This site asks a binder to satisfy exposed strand edges with backbone hydrogen bonds, cover hydrophobic patches on neighboring helices, and accommodate the charges around both. The target is a NifU N-terminal domain-containing protein of the NIF FeS cluster assembly system, from Mycoplasma amphoriforme.

Target sequence: MDNFDFYLKIKDHQIIDIKYCGEGCVISISANEILCENILEKSQTKAIKIFENFLQLVTTGKPILKSALPEIFFVFDKLYLQPGRINCASLATNSLLKFLESHS

Starting 68-residue minibinder: DLEELLELLARARRRRRRRERAEILRRIIEIFFENNEADIRVRFGEEEAAELLEAARRRGDEVYRLRV

The two are predicted to dock like this:
């Protein structure tokens, strides 16, 4: 069972720091690493767009808008072929998206 | 091999080597998809999270905690 805590510092609608800790599988850890690296110092609006595009990528194999999603995320572009893994890869993204939408 | 890459990832995070982290992450995911490996469970991020919390405490910064 994957268990994580995320810690965010937000200032002027920008994510100025983000870290996580916990326990999970390789896919969830890799997704968490890529998420934190690529939303750091982004506005909440840009982070939300990244989350939405990543969720589309892991469920369908394509983002909504390719230019909105940093290239490293595309290492997951075949994950949709393994439906049992999609929840694992999207767990943190879904939670972070809901959080930022409620605090923007 | 996968466990070694996860250890290298942890070290690269601590040394702030961004390109090395990206290369390690690509390699980890490639191995996962090539081998259809059973999940290896790992504990990750404790030191970095503690550093964020301690720095925020010292500065009086607000930190949002999200249980996932």
């Amino acid at each position: 069972m994957d268990n994580f805590d995320f810690y965010l510092k937000i200032k002027d609608h920008q994510i100025i720091d983000i870290k996580y800790c916990g326990e999970g599988c390789v896919i969830s850890i890799s997704a968490n690493e890529i998420l934190c690296e690529n939303i750091l110092e982004k506005s909440q609006t840009k982070a939300i767009k990244i989350f939405e595009n990543f969720l589309q990528l892991v469920t369908t194999g394509k983002p909504i808008l390719k230019s909105a999603l940093p290239e490293i995320f595309f290492v997951f572009d075949k994950l949709y072929l393994q439906p049992g893994r999609i929840n694992c890869a999207s767990l943190a993204t879904n939670s972070l998206l809901k959080f930022l939408e409620s605090h923007s | 091999d996968l466990e070694e890459l996860l250890e290298l990832l942890a070290r690269a995070r601590r040394r702030r080597r961004r390109r090395e982290r990206a290369e390690i992450l690509r390699r980890i995911i490639e191995i996962f998809f090539e081998n259809n490996e059973a999940d290896i469970r790992v504990r990750f991020g404790e030191e970095e999270a503690a550093e964020l919390l301690e720095a925020a405490r010292r500065r009086g910064d607000e930190v949002y905690r999200l249980r996932v």

All structures and effects are computed, not measured, and rest on a prediction model's assessment of the interface. Each candidate mutates the parent, the best binder so far. Target residues are labeled as such; all others are the binder's.

## Candidate 1: Glu48 and Val63

Lysine goes in place of Glu48, which lies against target Lys19, and phenylalanine in place of Val63, a loop residue touching target Tyr7 and Lys9. The candidate greatly underperforms in silico. It cannot be placed reliably, though repulsion between Lys48 and target Lys19 is a plausible cause.

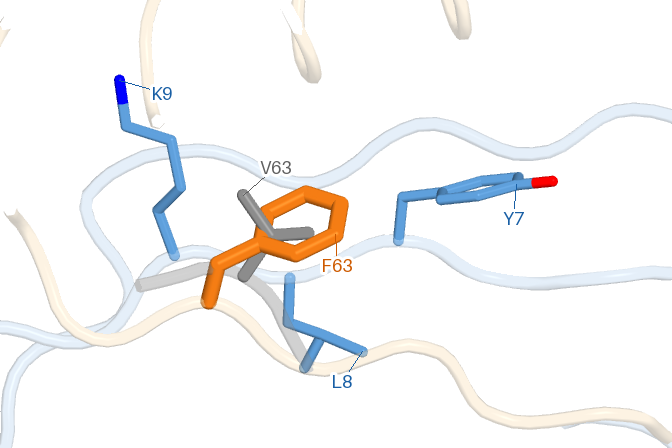
Phenylalanine (orange) in place of Val63 (gray), with target Tyr7, Leu8 and Lys9 (blue). These views use one predicted model apiece and draw its polar contacts as dashes; some don't hold up in repeat predictions, and the text doesn't count them.

## Candidate 2: Glu46 and Asp61

Methionine goes in place of Glu46, which contacts target Cys21, and tyrosine in place of Asp61, which forms a salt bridge with target Lys9. Binding is predicted to weaken sharply. No dependable arrangement emerges; removing the charge partner of target Lys9 may contribute.

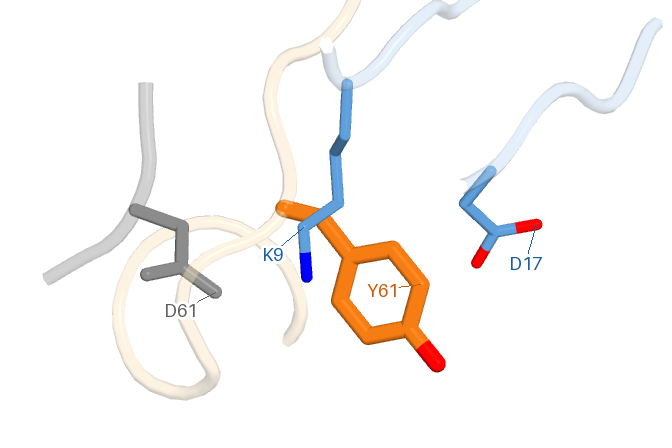
Tyrosine in place of Asp61, overlaid on the parent's pose, with target Lys9 and Asp17.

## Candidate 3: Ile29 and Leu66

The second helix takes methionine in place of Ile29, which meets target Ser30, Val75 and Phe76. The second strand takes valine in place of Leu66, which rests on target Ser95, Leu96 and Phe99. The candidate outperforms in silico and becomes the parent.

Met29 trades target Ser30 for target Ile27, while Val66 retains leucine's contacts and its backbone bond to target Phe6. Flexible methionine may fit the hydrophobic patch better, but neither mutation is tested alone.

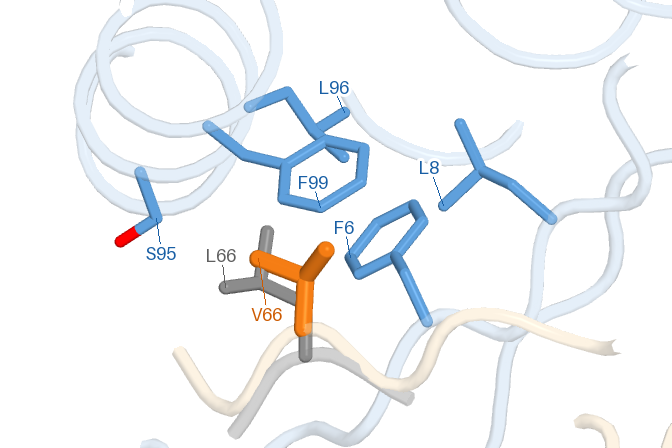
Valine in place of Leu66, with target Phe6, Leu8, Ser95, Leu96 and Phe99.

## Candidate 4: Ala22 and Val63

Lysine in place of Ala22, which grazes target Ile72, accompanies phenylalanine in place of Val63, which touches target Tyr7. The pair is computed to be unfavorable. Lys22 gains a salt bridge to target Glu71 and Phe63 keeps its neighbor, so the cost may lie in packing lost elsewhere, including that of Arg26 against target Val75.

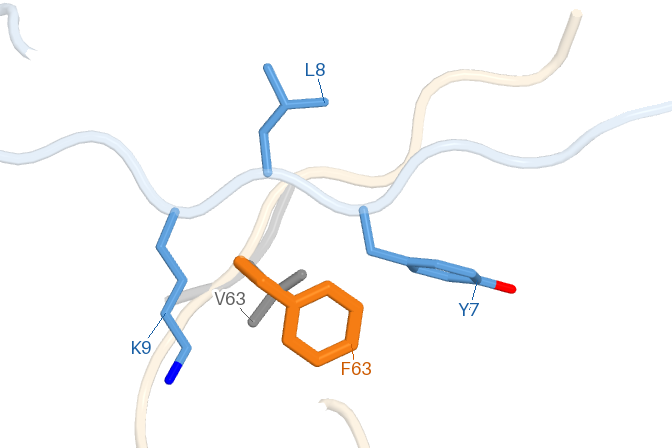
Phenylalanine in place of Val63, with target Tyr7, Leu8 and Lys9.

## Candidate 5: Arg41 and Arg65

Phenylalanine goes in place of Arg41, a loop residue salt-bridged to target Asp2 and Glu23, and proline in place of Arg65, which pairs with target Asp5 and touches target Tyr7. Predicted binding is about unchanged, and the parent stays. The salt bridges vanish, but Phe41 covers target Met1, Glu23 and Gly24, perhaps compensating, and Pro65 still meets target Tyr7.

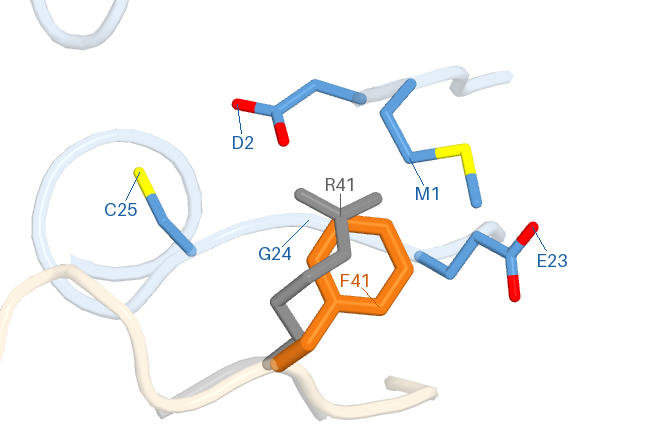
Phenylalanine in place of Arg41, with target Met1, Asp2, Glu23 and Gly24.

## Candidate 6: Glu37 and Glu62

Glutamine goes in place of Glu37, which skims target Arg85, and aspartate in place of Glu62, at the fringe of target Leu8 and Lys9. The pair is computed to be neutral and is not kept. Both loop positions remain peripheral, which probably explains their tolerance.

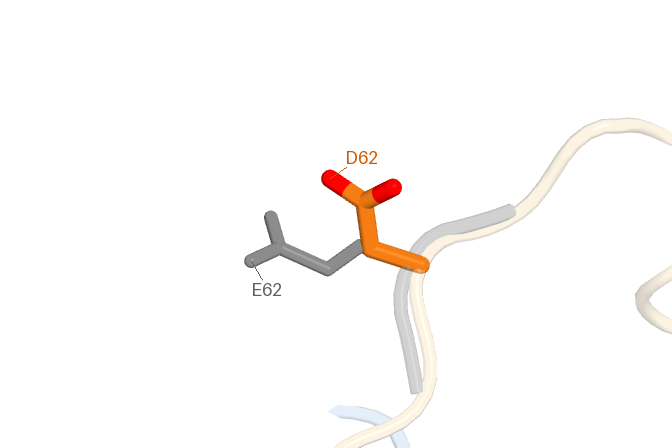
Aspartate in place of Glu62, with no target residue near enough to draw.

## Candidate 7: Leu52 and Tyr64

Phenylalanine goes in place of Leu52, which covers target Lys9, Asp17, Ile18 and Lys19, and methionine in place of Tyr64, which contacts target Ile10, Phe99 and His103. The candidate roughly matches the parent in silico and is set aside. Phe52 exchanges target Ile18 for target Tyr7, and Met64 loses only target His103. Large nonpolar substitutes seem adequate here.

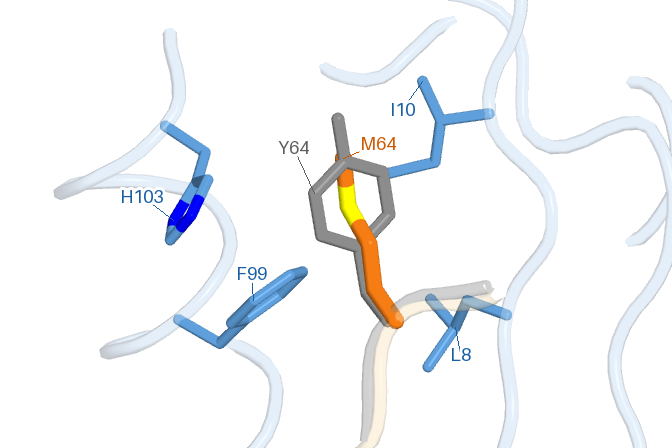
Methionine in place of Tyr64, with target Leu8, Ile10, Phe99 and His103.

## Candidate 8: Val63 and Val68

Leucine goes in place of Val63, beside target Tyr7, and arginine in place of Val68, which nestles among target Phe4, Phe6, Leu91 and Ala92. The combination is computed to be highly unfavorable. Its placement is uncertain, but a long, charged side chain probably suits that hydrophobic pocket poorly.

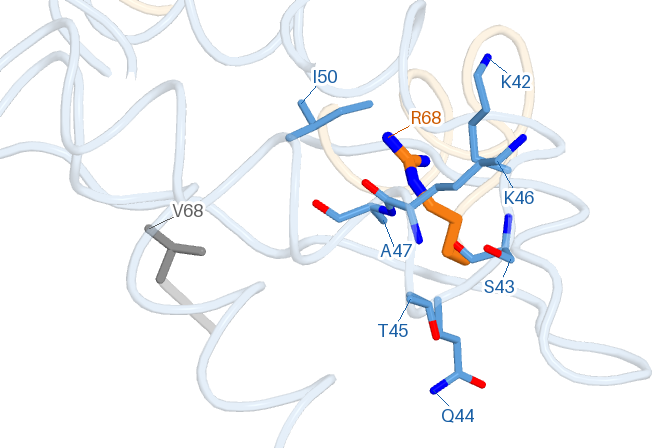
Arginine in place of Val68, overlaid on the parent's pose, with target Lys42 through Ala47 and Ile50.

## Candidate 9: Ile24 and Arg41

Valine goes in place of Ile24, which has no consistent target contact, and histidine in place of Arg41, the partner of target Asp2 and Glu23. The mutations are predicted to strengthen binding, and both pass into the new parent.

His41 lies against target Met1, Glu23 and Gly24, as phenylalanine does, but also hydrogen-bonds to target Glu23. A compact polar ring may suit this spot, although Val24 could contribute through the binder's own packing.

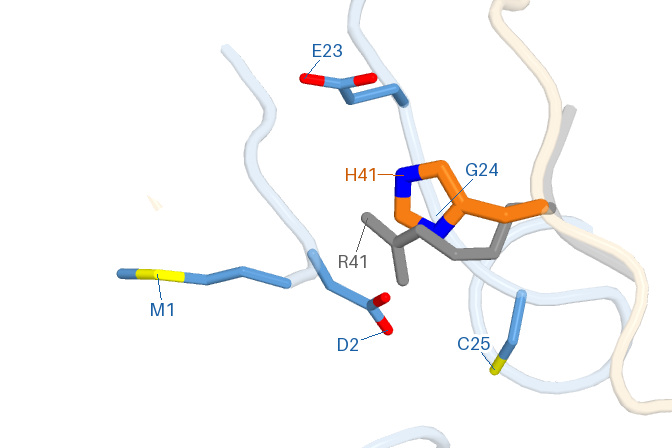
Histidine in place of Arg41, with target Met1, Asp2, Glu23 and Gly24.

## Candidate 10: Ala22 and Tyr64

Arginine in place of Ala22, just within reach of target Ile72, joins glutamate in place of Tyr64, which covers target Ile10, Phe99 and His103. This candidate underperforms in silico. Arg22 gains a salt bridge to target Glu37, but Glu64 loses target Ile10 and His103. Putting charge on a largely nonpolar patch likely outweighs the gain.

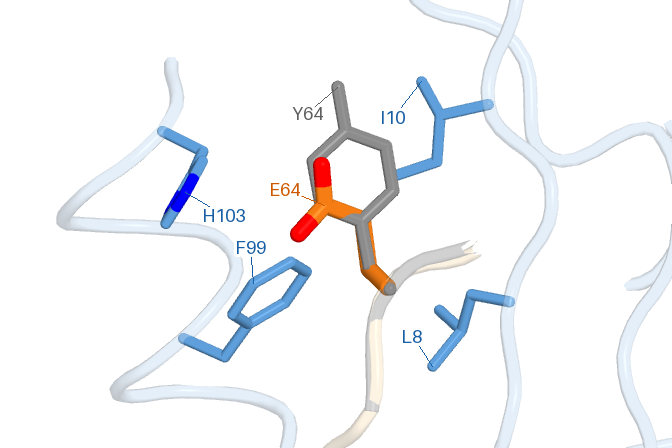
Glutamate in place of Tyr64, with target Leu8, Ile10, Phe99 and His103.

## Candidate 11: Leu9 and Leu25

Phenylalanine goes in place of Leu9, which touches target Ser30 and Glu33, and proline in place of Leu25, which sits against target Ile34, Ile72 and Val75. Binding is predicted to weaken. Phe9 shifts to target Ile29, and Pro25 loses target Ile72 and Val75. Proline may also distort the second helix.

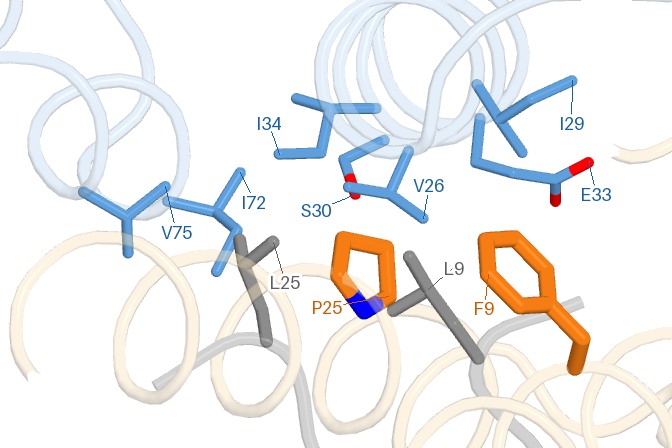
Proline in place of Leu25 and phenylalanine in place of Leu9, with target Ile29, Ser30, Glu33, Ile34, Ile72 and Val75.

## Candidate 12: Glu46 and Glu48

The third helix takes proline in place of Glu46, now only brushing target Cys21, and glutamine in place of Glu48, which touches target Lys19 near the like-charged target Glu33. The pair underperforms by a wide margin in silico. Gln48 leaves target Lys19, and Leu52 loses target Ile18, suggesting that either mutation unsettles how this helix sits.

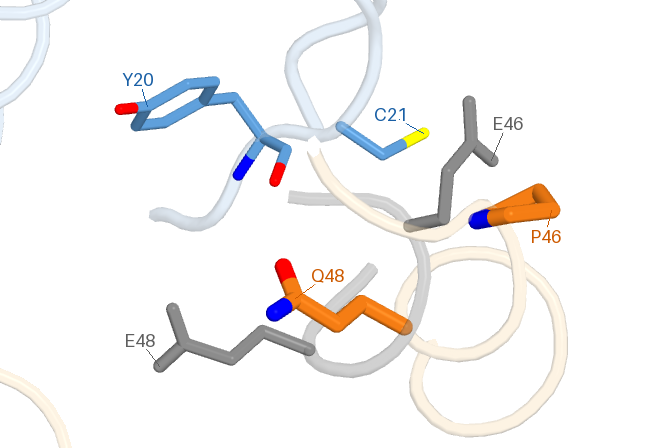
Glutamine in place of Glu48 and proline in place of Glu46, with the parent overlaid on the new pose beside target Tyr20 and Cys21.

## Candidate 13: Phe32 and Glu62

Leucine goes in place of Phe32, which meets target Ile27, Gln82 and Arg85, and aspartate in place of Glu62, marginal to target Leu8 and Lys9. The computed effect is neutral, so the parent remains. Leu32 contacts target Val26 and Ile27 and makes a backbone hydrogen bond to target Arg85, apparently a fair exchange.

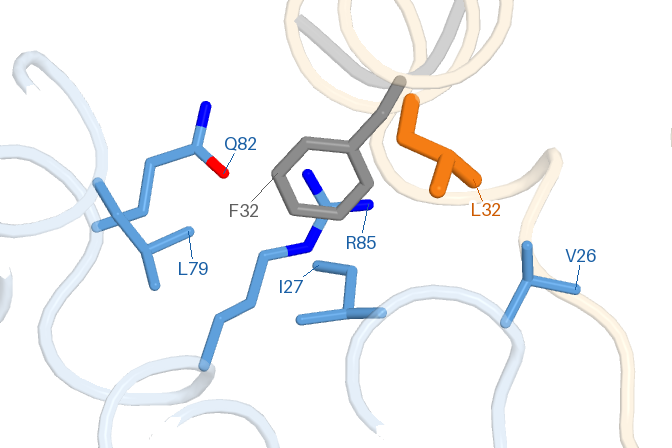
Leucine in place of Phe32, with target Val26, Ile27, Leu79, Gln82 and Arg85.

## Candidate 14: Leu53 and Arg65

Isoleucine goes in place of Leu53 and phenylalanine in place of Arg65. Both original residues touch target Tyr7, and the arginine pairs with target Asp5. The mutations are computed to be unfavorable. Both new residues still reach target Tyr7, but the salt bridge disappears. Since candidate 5 tolerates that loss, aromatic bulk or isoleucine's poorer fit in a helix may matter.

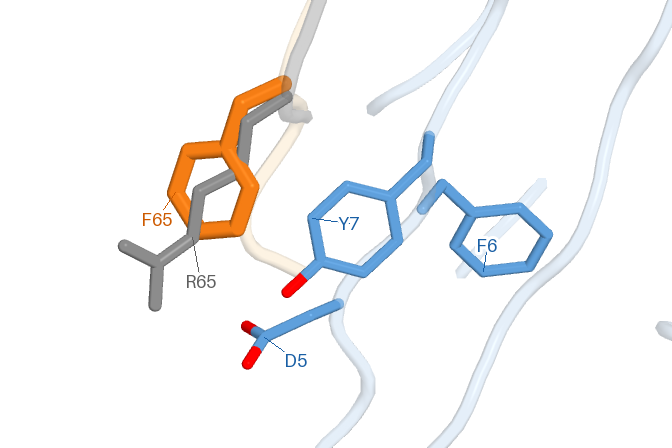
Phenylalanine in place of Arg65, with target Asp5, Phe6 and Tyr7.

## Candidate 15: Asp39 and Arg65

Glutamine goes in place of Asp39, salt-bridged to target Arg85, and tyrosine in place of Arg65, salt-bridged to target Asp5. Together they are predicted to weaken binding. Tyr65 hydrogen-bonds to target Asp5, while Gln39 hardly reaches target Arg85. That hydrogen bond probably cannot replace both charge pairs.

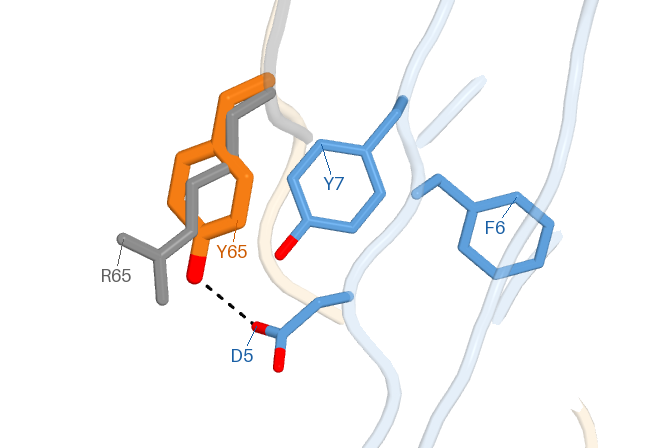
Tyrosine in place of Arg65, with target Asp5, Phe6 and Tyr7.

## Candidate 16: Leu25 and Val63

Histidine in place of Leu25, which contacts target Ile34, Ile72 and Val75, comes with leucine in place of Val63, next to target Tyr7. The result underperforms in silico. His25 hydrogen-bonds to target Ser30 but leaves target Ile72 and Val75, and Leu63 moves to target Lys9. Lost hydrophobic contact at either site could be responsible.

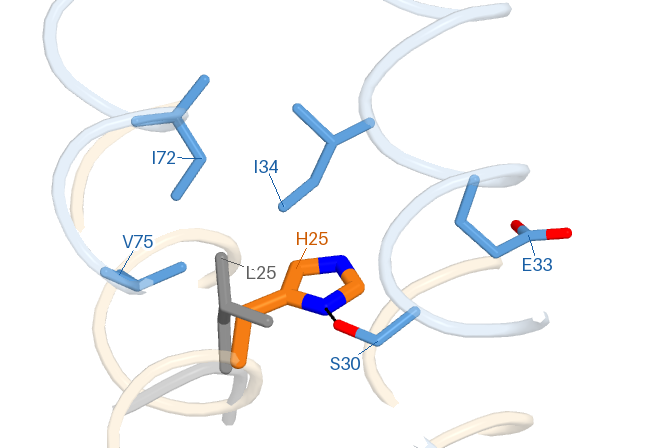
Histidine in place of Leu25, with target Ser30, Glu33, Ile34, Ile72 and Val75.

## Candidate 17: Leu25 and Glu48

Methionine goes in place of Leu25, against target Ile34, Ile72 and Val75, and aspartate in place of Glu48, against target Lys19. Binding is predicted to weaken greatly. Met25 turns from target Ile72 and Val75 toward target Ser30 and Glu33, while Asp48 still touches target Lys19. These contacts do not fully explain so large a drop.

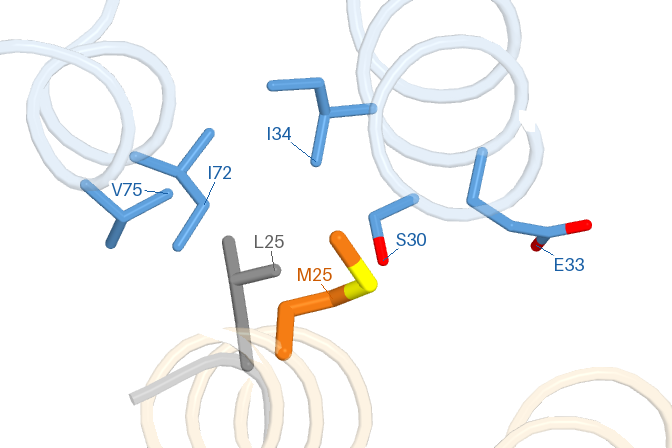
Methionine in place of Leu25, with target Ser30, Glu33, Ile34, Ile72 and Val75.

## What the predictions favor

Candidate 9 is the best design overall and outperforms the start in silico. It carries valine in place of Ile24, methionine in place of Ile29, histidine in place of Arg41 and valine in place of Leu66.

Final sequence: DLEELLELLARARRRRRRRERAEVLRRIMEIFFENNEADIHVRFGEEEAAELLEAARRRGDEVYRVRV

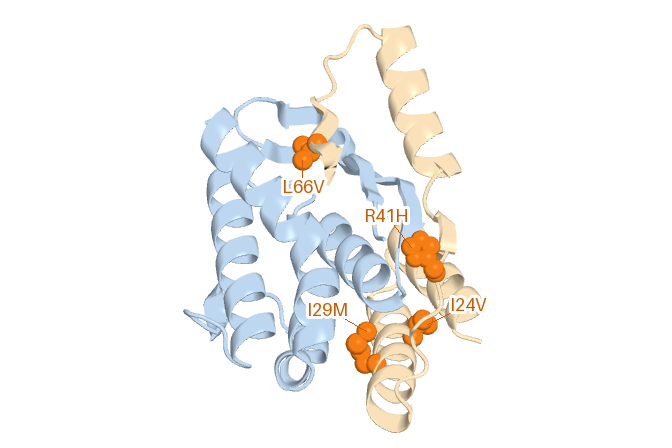
The final complex, with the target pale blue, the binder pale orange and the mutated side chains as orange spheres.

The predictions favor backbone pairing along both target edges: Val42 and Phe44 with target Gly24 and Gly22, and Tyr64, Val66 and Val68 with target Leu8, Phe6 and Phe4. They favor hydrophobic side chains there, with tyrosine or methionine at binder position 64. On the second helix, Leu25 and Met29 cover the nonpolar patch around target Val75, and binder position 32 accepts phenylalanine or leucine.

At the rim, the preferred arrangement has His41 beside target Glu23, Glu48 against target Lys19, and Asp39, Asp61 and Arg65 opposite complementary charges. Because mutations come in pairs, individual preferences remain inferences. The predictions argue against replacing Leu25, Glu46, Glu48 or Val63, adding charge at binder positions 64 or 68, placing an aromatic ring at binder position 65, or giving up hydrophobic packing for an extra salt bridge.